Sequence changes in a minibinder against the Luteolibacter chaperone modulator CbpM

Target, CbpM: MNSDSEPADGELLDLEAASRLCGLPSEMIVEFTRTKVISVVRGGEPESLAFDSVCLHRLRKIEALHHDLSMTPKSIHFVMDLLDRLESAERELRMMRERLR

Starting binder: SAEELERQIEALRAAIAEGVERGLSPRVLRWLLERNLRRLRRSFPGRAERIEEFGEAVRAAIAELE

Here is the predicted structure of the unmutated complex.
């Protein structure tokens, strides 16, 4: 049962693979792409969706909120927004230090 | 720097306050707090005392909601 592994940067997964790797129902992932909690590499019909490693990292956070903390999709959307706002300030500062080095 | 830490502490405090107003459970609020305290400890390894002081205050406030 070691066939599932995190894709390399640049590799894309379809919806079924993302669902299996992250442990979320496919229809839940589709809803998060529709509401833009997840920004997919390639959009459109569910069978056309393409997920990169950034998407998978976000889906793992969503899985923890959903499975471990029993959160609804709406509550997950709210918490993901809070996390994004908290992380953006730190990321901006790190990038400034690297440029000024 | 101390100013950078205080800005991030205030952002985290405000995020927790938003969660309380939205009705997030204490379990979710603690998850949010602890995840972000781990981030702060990594980013400011020389300022652990201030980070723990803040964390203890928020944990106590969350506990009063139960």
């Amino acid at each position: 049962m070691n066939s599932d592994s995190e894709p390399a940067d640049g590799e894309l997964l379809d919806l079924e693979a993302a669902s299996r790797l992250c442990g979320l129902p496919s229809e839940m992932i589709v809803e998060f792409t529709r509401t833009k909690v997840i920004s997919v590499v390639r959009g459109g019909e569910p069978e056309s969706l393409a997920f990169d490693s950034v998407c998978l990292h976000r889906l793992r956070k969503i899985e923890a909120l959903h499975h471990d903390l029993s959160m609804t999709p709406k509550s997950i959307h709210f918490v993901m927004d809070l996390l994004d706002r908290l992380e953006s300030a730190e990321r901006e500062l790190r990038m400034m230090r690297e440029r000024l080095r | 720097s101390a100013e950078e830490l205080e800005r991030q502490i205030e952002a985290l405090r405000a995020a927790i306050a938003e969660g309380v107003e939205r009705g997030l459970s204490p379990r979710v609020l603690r998850w949010l707090l602890e995840r972000n305290l781990r981030r702060l400890r990594r980013s400011f390894p020389g300022r652990a005392e201030r980070i723990e002081e803040f964390g203890e205050a928020v944990r106590a406030a969350i506990a009063e909601l139960e």

All structures and outcomes were computed rather than measured, with the effect of each change inferred from a prediction of the complex.

The mutant A11V/L32Q was predicted to be strongly deleterious relative to the starting design. Binder L32, in helix 2, had rested against target L83, whereas binder A11, in helix 1, had only grazed target L86. The mutant could not be placed reliably on the target. A polar amide probably suited the hydrophobic contact at position 32 poorly, although the two changes were not separated.

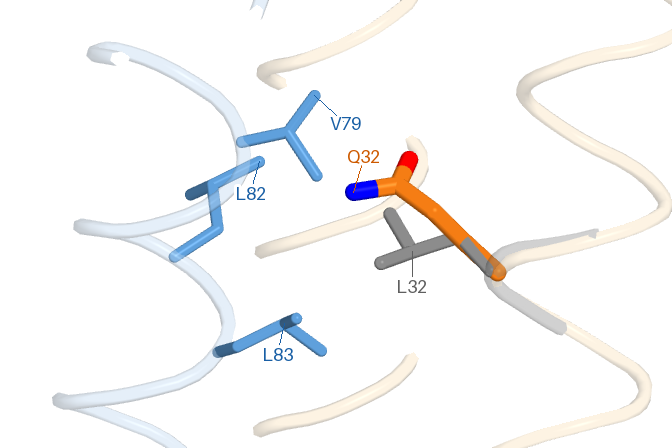
L32Q overlaid on the earlier pose, with the old side chain gray, the new one orange, and target V79, L82 and L83 blue. Here and below, any dashes link polar atoms that lie close in one sampled model; the discussion ignores those that don't recur across predictions.

G19V/V28Y was also predicted to be highly deleterious, and its pose was uncertain. Binder G19 had lain at the edge of target F78, and binder V28 had fitted against target L69 and M71. Both changes added bulk, so either may have crowded the target surface.

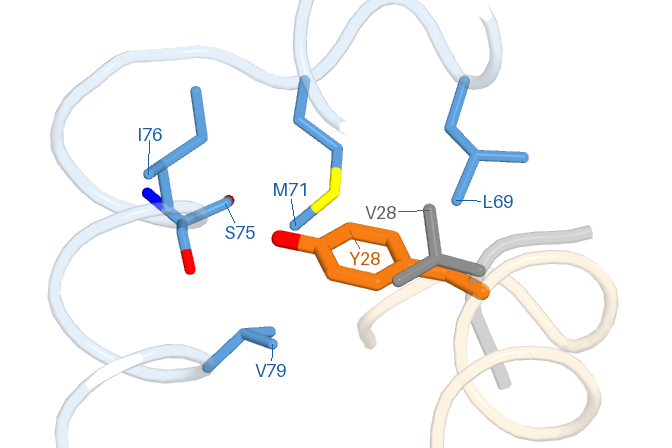
V28Y with target L69, M71, S75, I76 and V79.

For L32T/R39Y, a large deleterious effect was predicted. The changes put a smaller, more polar residue where the binder had met target L83, and removed the charge that had formed a salt bridge with target E90. No dependable pose was obtained, and either loss could have contributed.

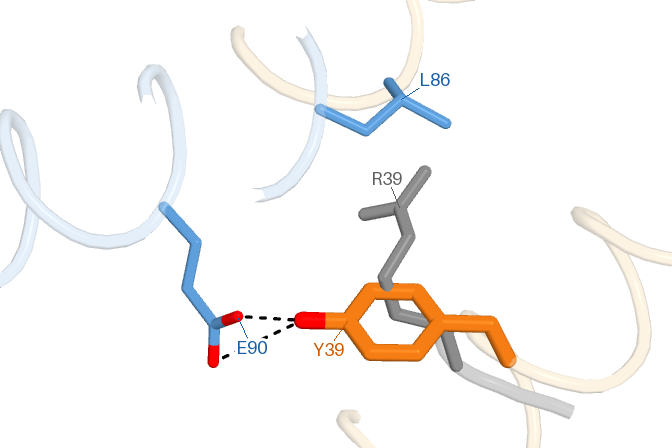
R39Y with target L86 and E90.

G19L/R22Q was predicted to be strongly deleterious. Both binder positions lay in helix 1 facing target F78, which R22 had leaned on and G19 had scarcely reached. The new contacts could not be established, but leucine may have needed more room than the glycine site offered.

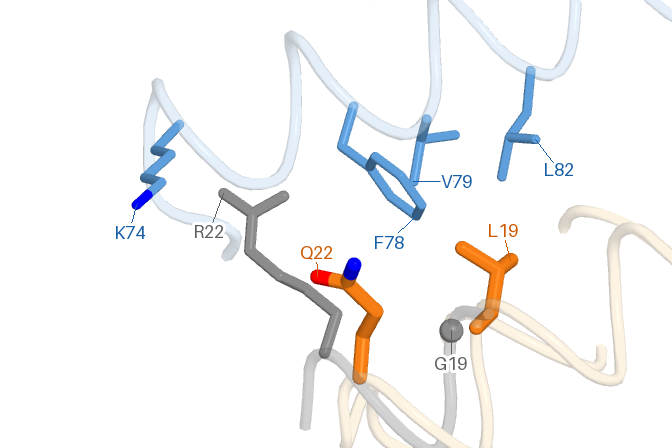
G19L/R22Q with target K74, F78, V79 and L82.

The predicted effect of R22V/R27V was deleterious. Binder V22 preserved the contact with target F78. In helix 2, however, binder R27 had hydrogen-bonded to the backbone of target D68 and lain against target L69, whereas V27 lost the bond and only brushed L69. Position 27 was thus the likelier cause.

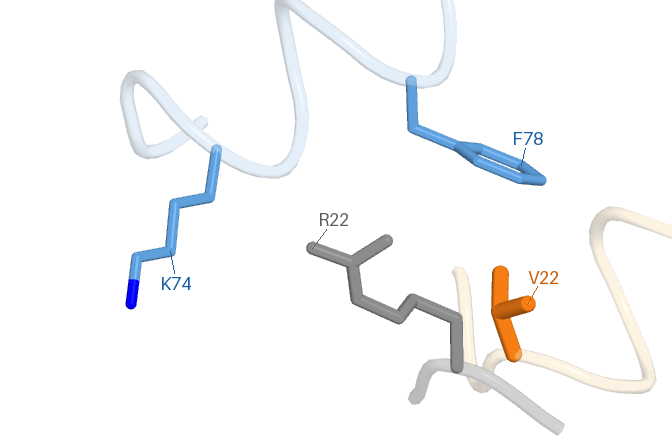
R22V with target K74 and F78.

E18D/R39E was predicted to be neutral and was not carried forward. The shorter binder D18 kept the salt bridge to target R85 but lost contact with target F78. Charge reversal at binder position 39 removed the salt bridge to target E90, and binder S43 lost its hydrogen bond to the same residue, while binder R7 gained contact with target L93. The bonds to E90 therefore appeared dispensable in this setting.

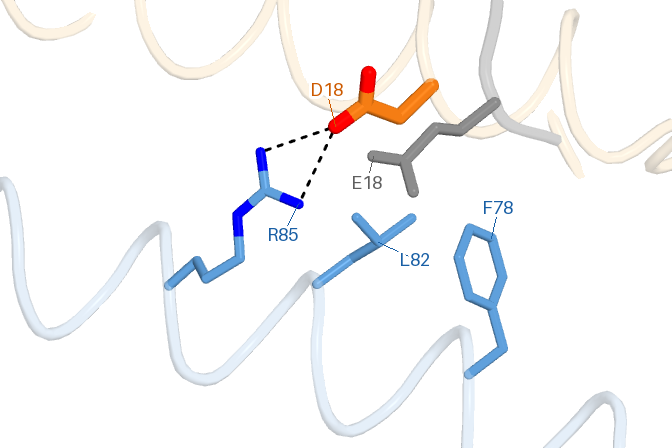
E18D with target F78, L82 and R85.

Q8P/L24F had a deleterious predicted effect and left the pose unresolved. Binder Q8 had made only marginal contact with target E90, but proline may have disturbed helix 1. Binder L24, in the loop between helices 1 and 2, had nestled against target F78 and V79, where a rigid aromatic ring might have fitted less well.

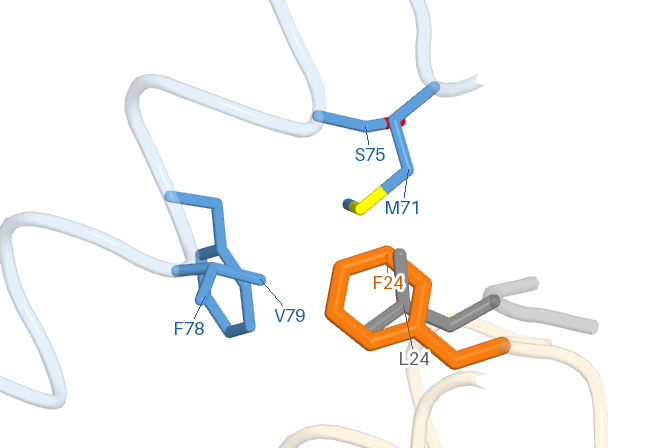
L24F with target M71, S75, F78 and V79.

E18D/R35E was predicted to be deleterious. Binder D18 again retained its salt bridge to target R85 and left target F78. Binder R35 had sat against the like-charged target K61, with which E35 now formed a salt bridge. Since that pairing looked favorable and E18D had been part of a neutral mutant, the contacts did not explain the result.

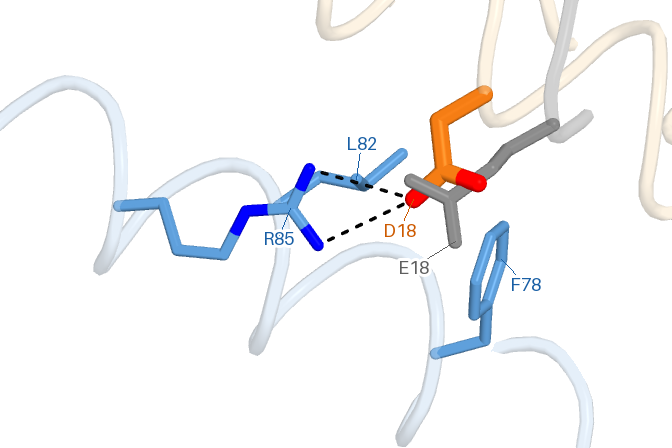
E18D beside target F78, L82 and R85.

R22A/N36Q was predicted to be beneficial and replaced the starting design as the best design so far. Binder A22 still contacted target F78, suggesting that a long side chain was unnecessary there. Binder N36 had only skimmed target L83 and L86, whereas Q36, one methylene longer, settled against L86. Elsewhere, binder R35 shifted its packing from target K61 to L83, binder R7 reached target L93, and binder S43 lost its hydrogen bond to target E90. The added reach at position 36 may have helped, but neither change was tested alone.

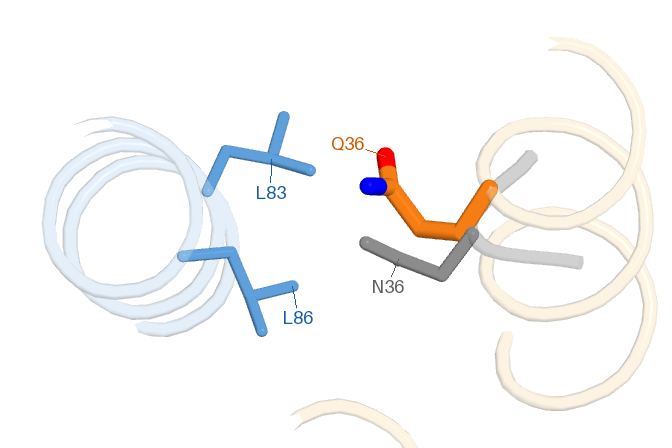
N36Q with target L83 and L86.

On this new background, R7E/L24F was predicted to be highly deleterious. Binder R7 had contacted target L93, and binder L24 had covered target F78 and V79, but the mutant had no trustworthy pose. A second setback involving L24F cast suspicion on the loop change.

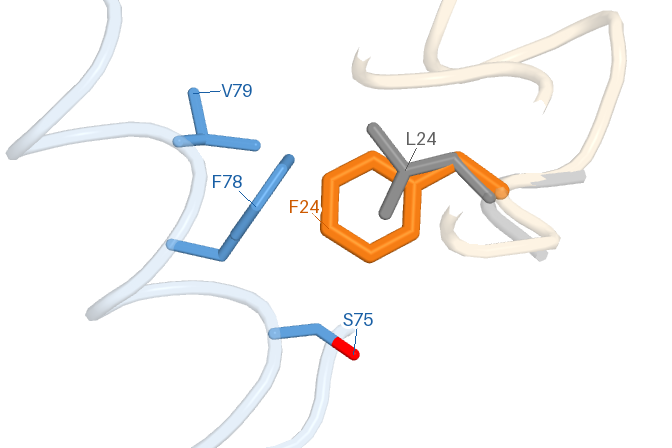
L24F with target S75, F78 and V79.

A beneficial effect was predicted for R7E/R35D, and both changes joined the best design so far. Binder E7 lay against target L93 as arginine had. Binder D35 gave up the contact with target L83 but turned the like-charge pairing with target K61 into a salt bridge, at the cost of approaching the acidic target E87. Binder W31 and Q36 gained contacts with target K61 and L83, respectively, and binder S43 regained its bond to target E90. Charge alone seemed an insufficient explanation, because E35 had also bridged to K61 in a deleterious mutant. Side-chain length or the accompanying changes may have mattered.

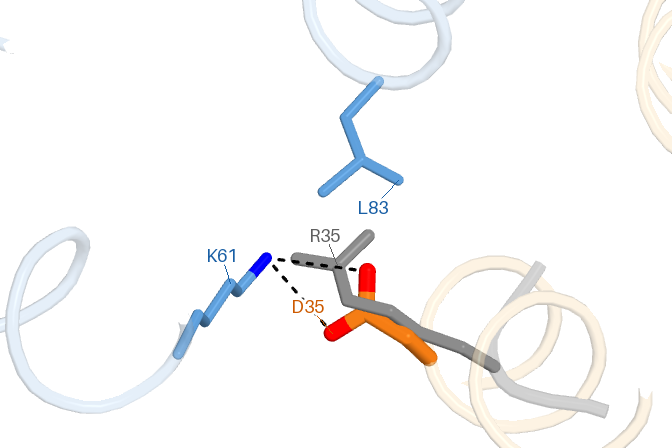
R35D with target K61 and L83.

L12A/R39Q was predicted to be strongly deleterious. Trimming binder L12 nearly abolished its contact with target L86. Binder R39 had lain along target E87 and paired with target E90, whereas Q39 merely grazed target K61. Binder W31 and Q36 also lost contact with target L83. As the salt bridge had once been removed without penalty, reduced hydrophobic packing was a plausible cause.

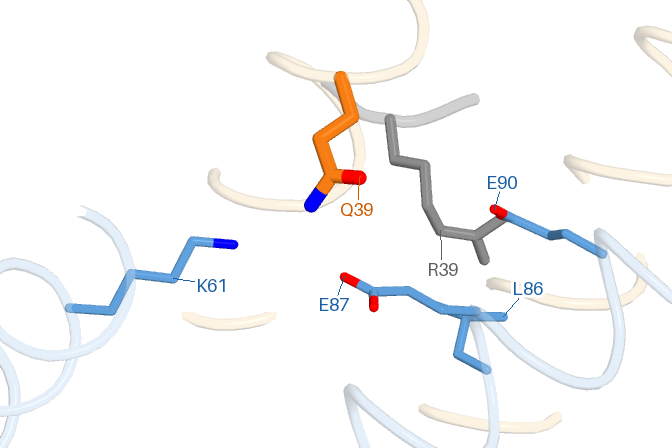
R39Q with target K61, L86, E87 and E90.

A15M/R39W likewise carried a large deleterious effect in the prediction. Binder M15 extended the alanine's contact with target L86 to L82 and L83, while binder W39 lost the salt bridge and hardly reached target E90. Binder L12 and W31 came away from target L86 and L83, respectively. The larger residues may have displaced established packing that the new contacts could not replace.

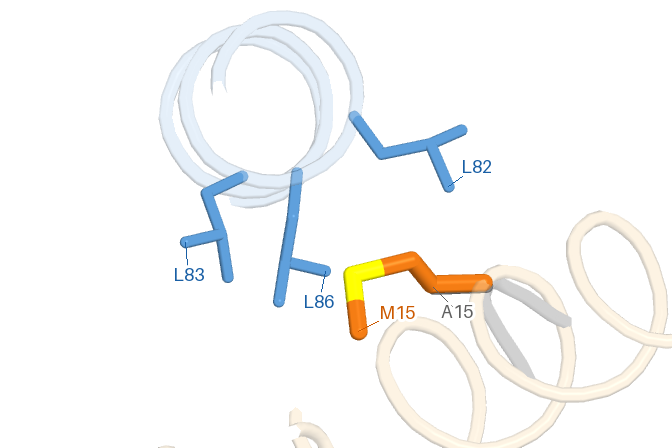
A15M with target L82, L83 and L86, the old binder overlaid on the new pose.

For Q8H/L24I, the predicted effect was strongly deleterious. In the best design so far, binder Q8 rested on target E90 and binder L24 on target F78 and V79, but the mutant could not be positioned with confidence. Isoleucine is hydrophobic like leucine but branches closer to the backbone, so the loop site may have been sensitive to shape. An effect of the histidine could not be excluded.

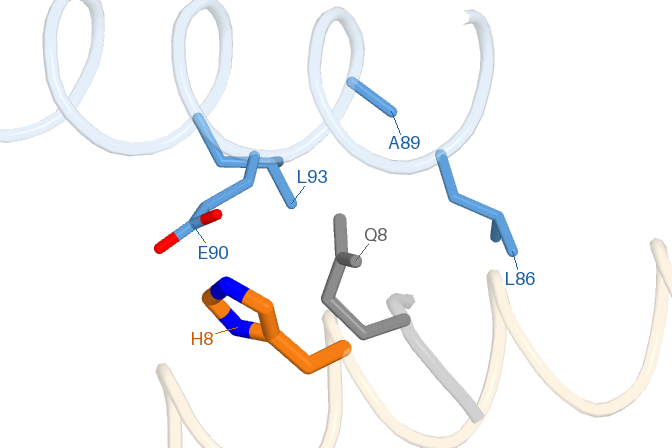
Q8H with target L86, A89, E90 and L93.

A11D/S43V was predicted to be beneficial and became the best design so far. Binder D11, like the alanine before it, made only glancing contact with target L86. Binder V43, in helix 2, lost the serine's hydrogen bond to target E90 and remained just within reach of it. These contacts offered no clear reason for the gain.

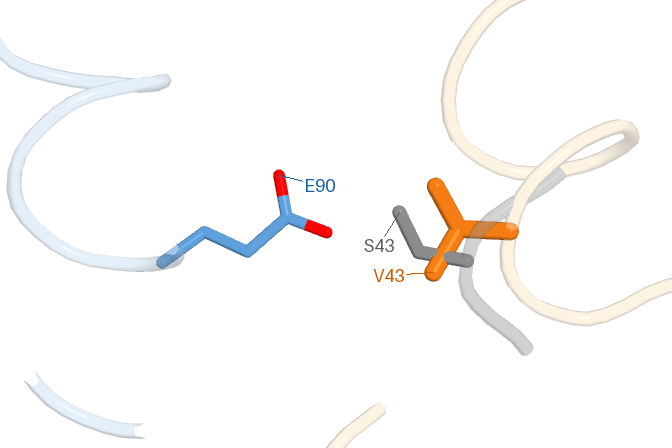
S43V with target E90.

Changing the same positions again in D11L/V43D was predicted to be neutral, so D11 and V43 were retained. Binder L11 acquired contacts with target A89, E90 and L93, and binder E7 formed a salt bridge with target R97, while binder D43 had no stable partner. Binder L12 lost target L86, and binder Q36 lost a hydrogen bond to target E87. Gains and losses may have cancelled.

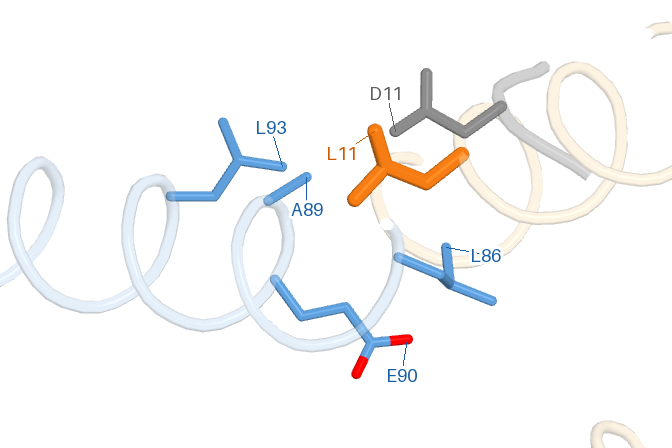
D11L with target L86, A89, E90 and L93.

L24F/V43D was predicted to be highly deleterious. Binder F24 kept the leucine's contacts with target F78 and V79 and added target S75, while binder D43 placed a negative charge near target E90. Repulsion may have contributed, but V43D had appeared in a neutral mutant and L24F only in deleterious ones, which suggested a poor fit of the ring despite its wider contact.

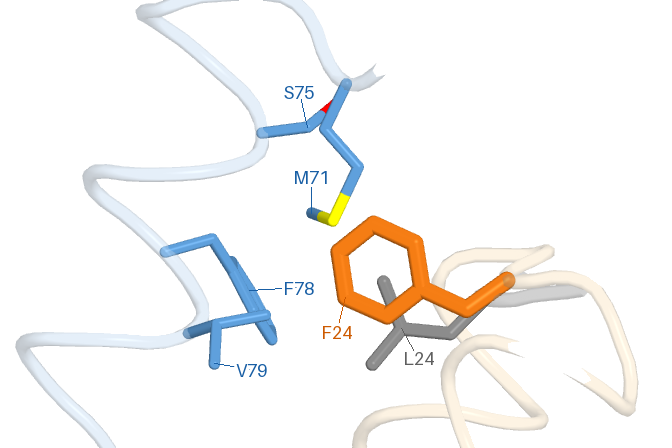
L24F beside target M71, S75, F78 and V79.

A strongly deleterious effect was predicted for D11L/G19L. Binder L11 only brushed target L86 and A89, whereas binder L19 pressed against target F78 and L82, where glycine had made little contact. Binder L12, L24 and Q36 lost their interactions with target L86, V79 and E87, respectively. Because D11L had been tolerated in another mutant, bulk at position 19 probably shifted the binder out of its earlier fit.

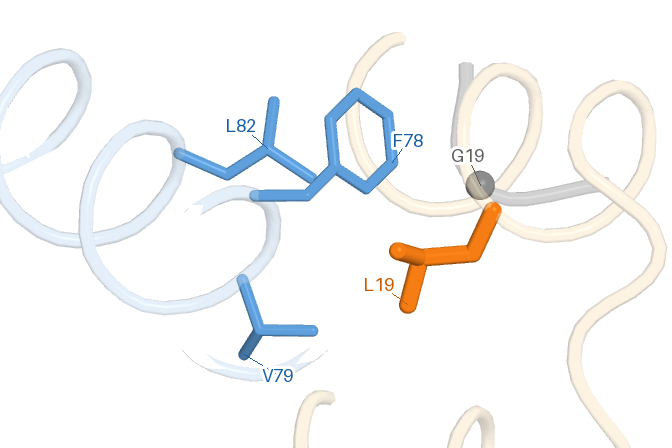
G19L with target F78, V79 and L82.

The best design overall carried R7E/A11D/R22A/R35D/N36Q/S43V. Together, these changes were predicted to be strongly beneficial relative to the start, and the interface was modelled with confidence.

Final binder: SAEELEEQIEDLRAAIAEGVEAGLSPRVLRWLLEDQLRRLRRVFPGRAERIEEFGEAVRAAIAELE

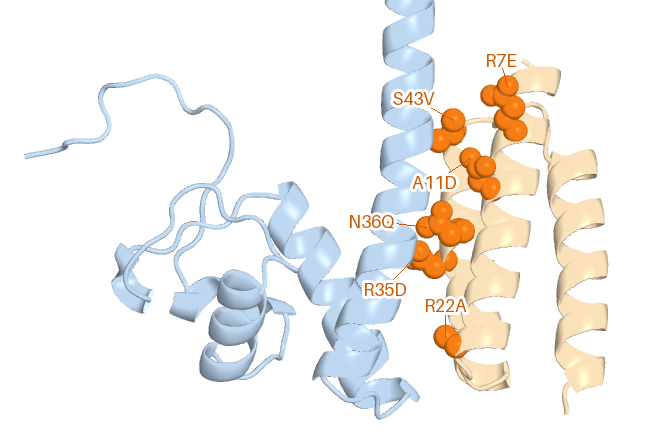
The final complex, with the target pale blue, the binder pale orange, and side chains that differ from the start as orange spheres.

Overall, the predictions favored a binder that covered the hydrophobic surface of CbpM with closely sized side chains. In helix 1 and the loop, binder L12 and A15 met target L86, a small A22 sufficed against target F78, and L24 covered target F78 and V79. In helix 2, binder V28 met target L69 and M71, L32 met target L83, and the large W31 ring, which was never varied, spanned target K61, A64, L65, L69 and L83.

Around this core, the favored design had an acid at binder position 18 for target R85, arginine at 27 for the backbone of target D68, and aspartate at 35 for target K61. Binder Q36 reached target L83 and L86 and hydrogen-bonded to target E87, while binder R39 formed a possibly dispensable salt bridge with target E90. Since changes came in pairs, preferences at single positions remained inferences. With that limit, the predictions argued against added bulk at binder positions 15, 19 and 28, smaller or polar residues at 12 and 32, phenylalanine or isoleucine at 24, proline in helix 1, and loss of R27. New contacts made at the expense of the packing between binder L12 and target L86 brought no predicted benefit.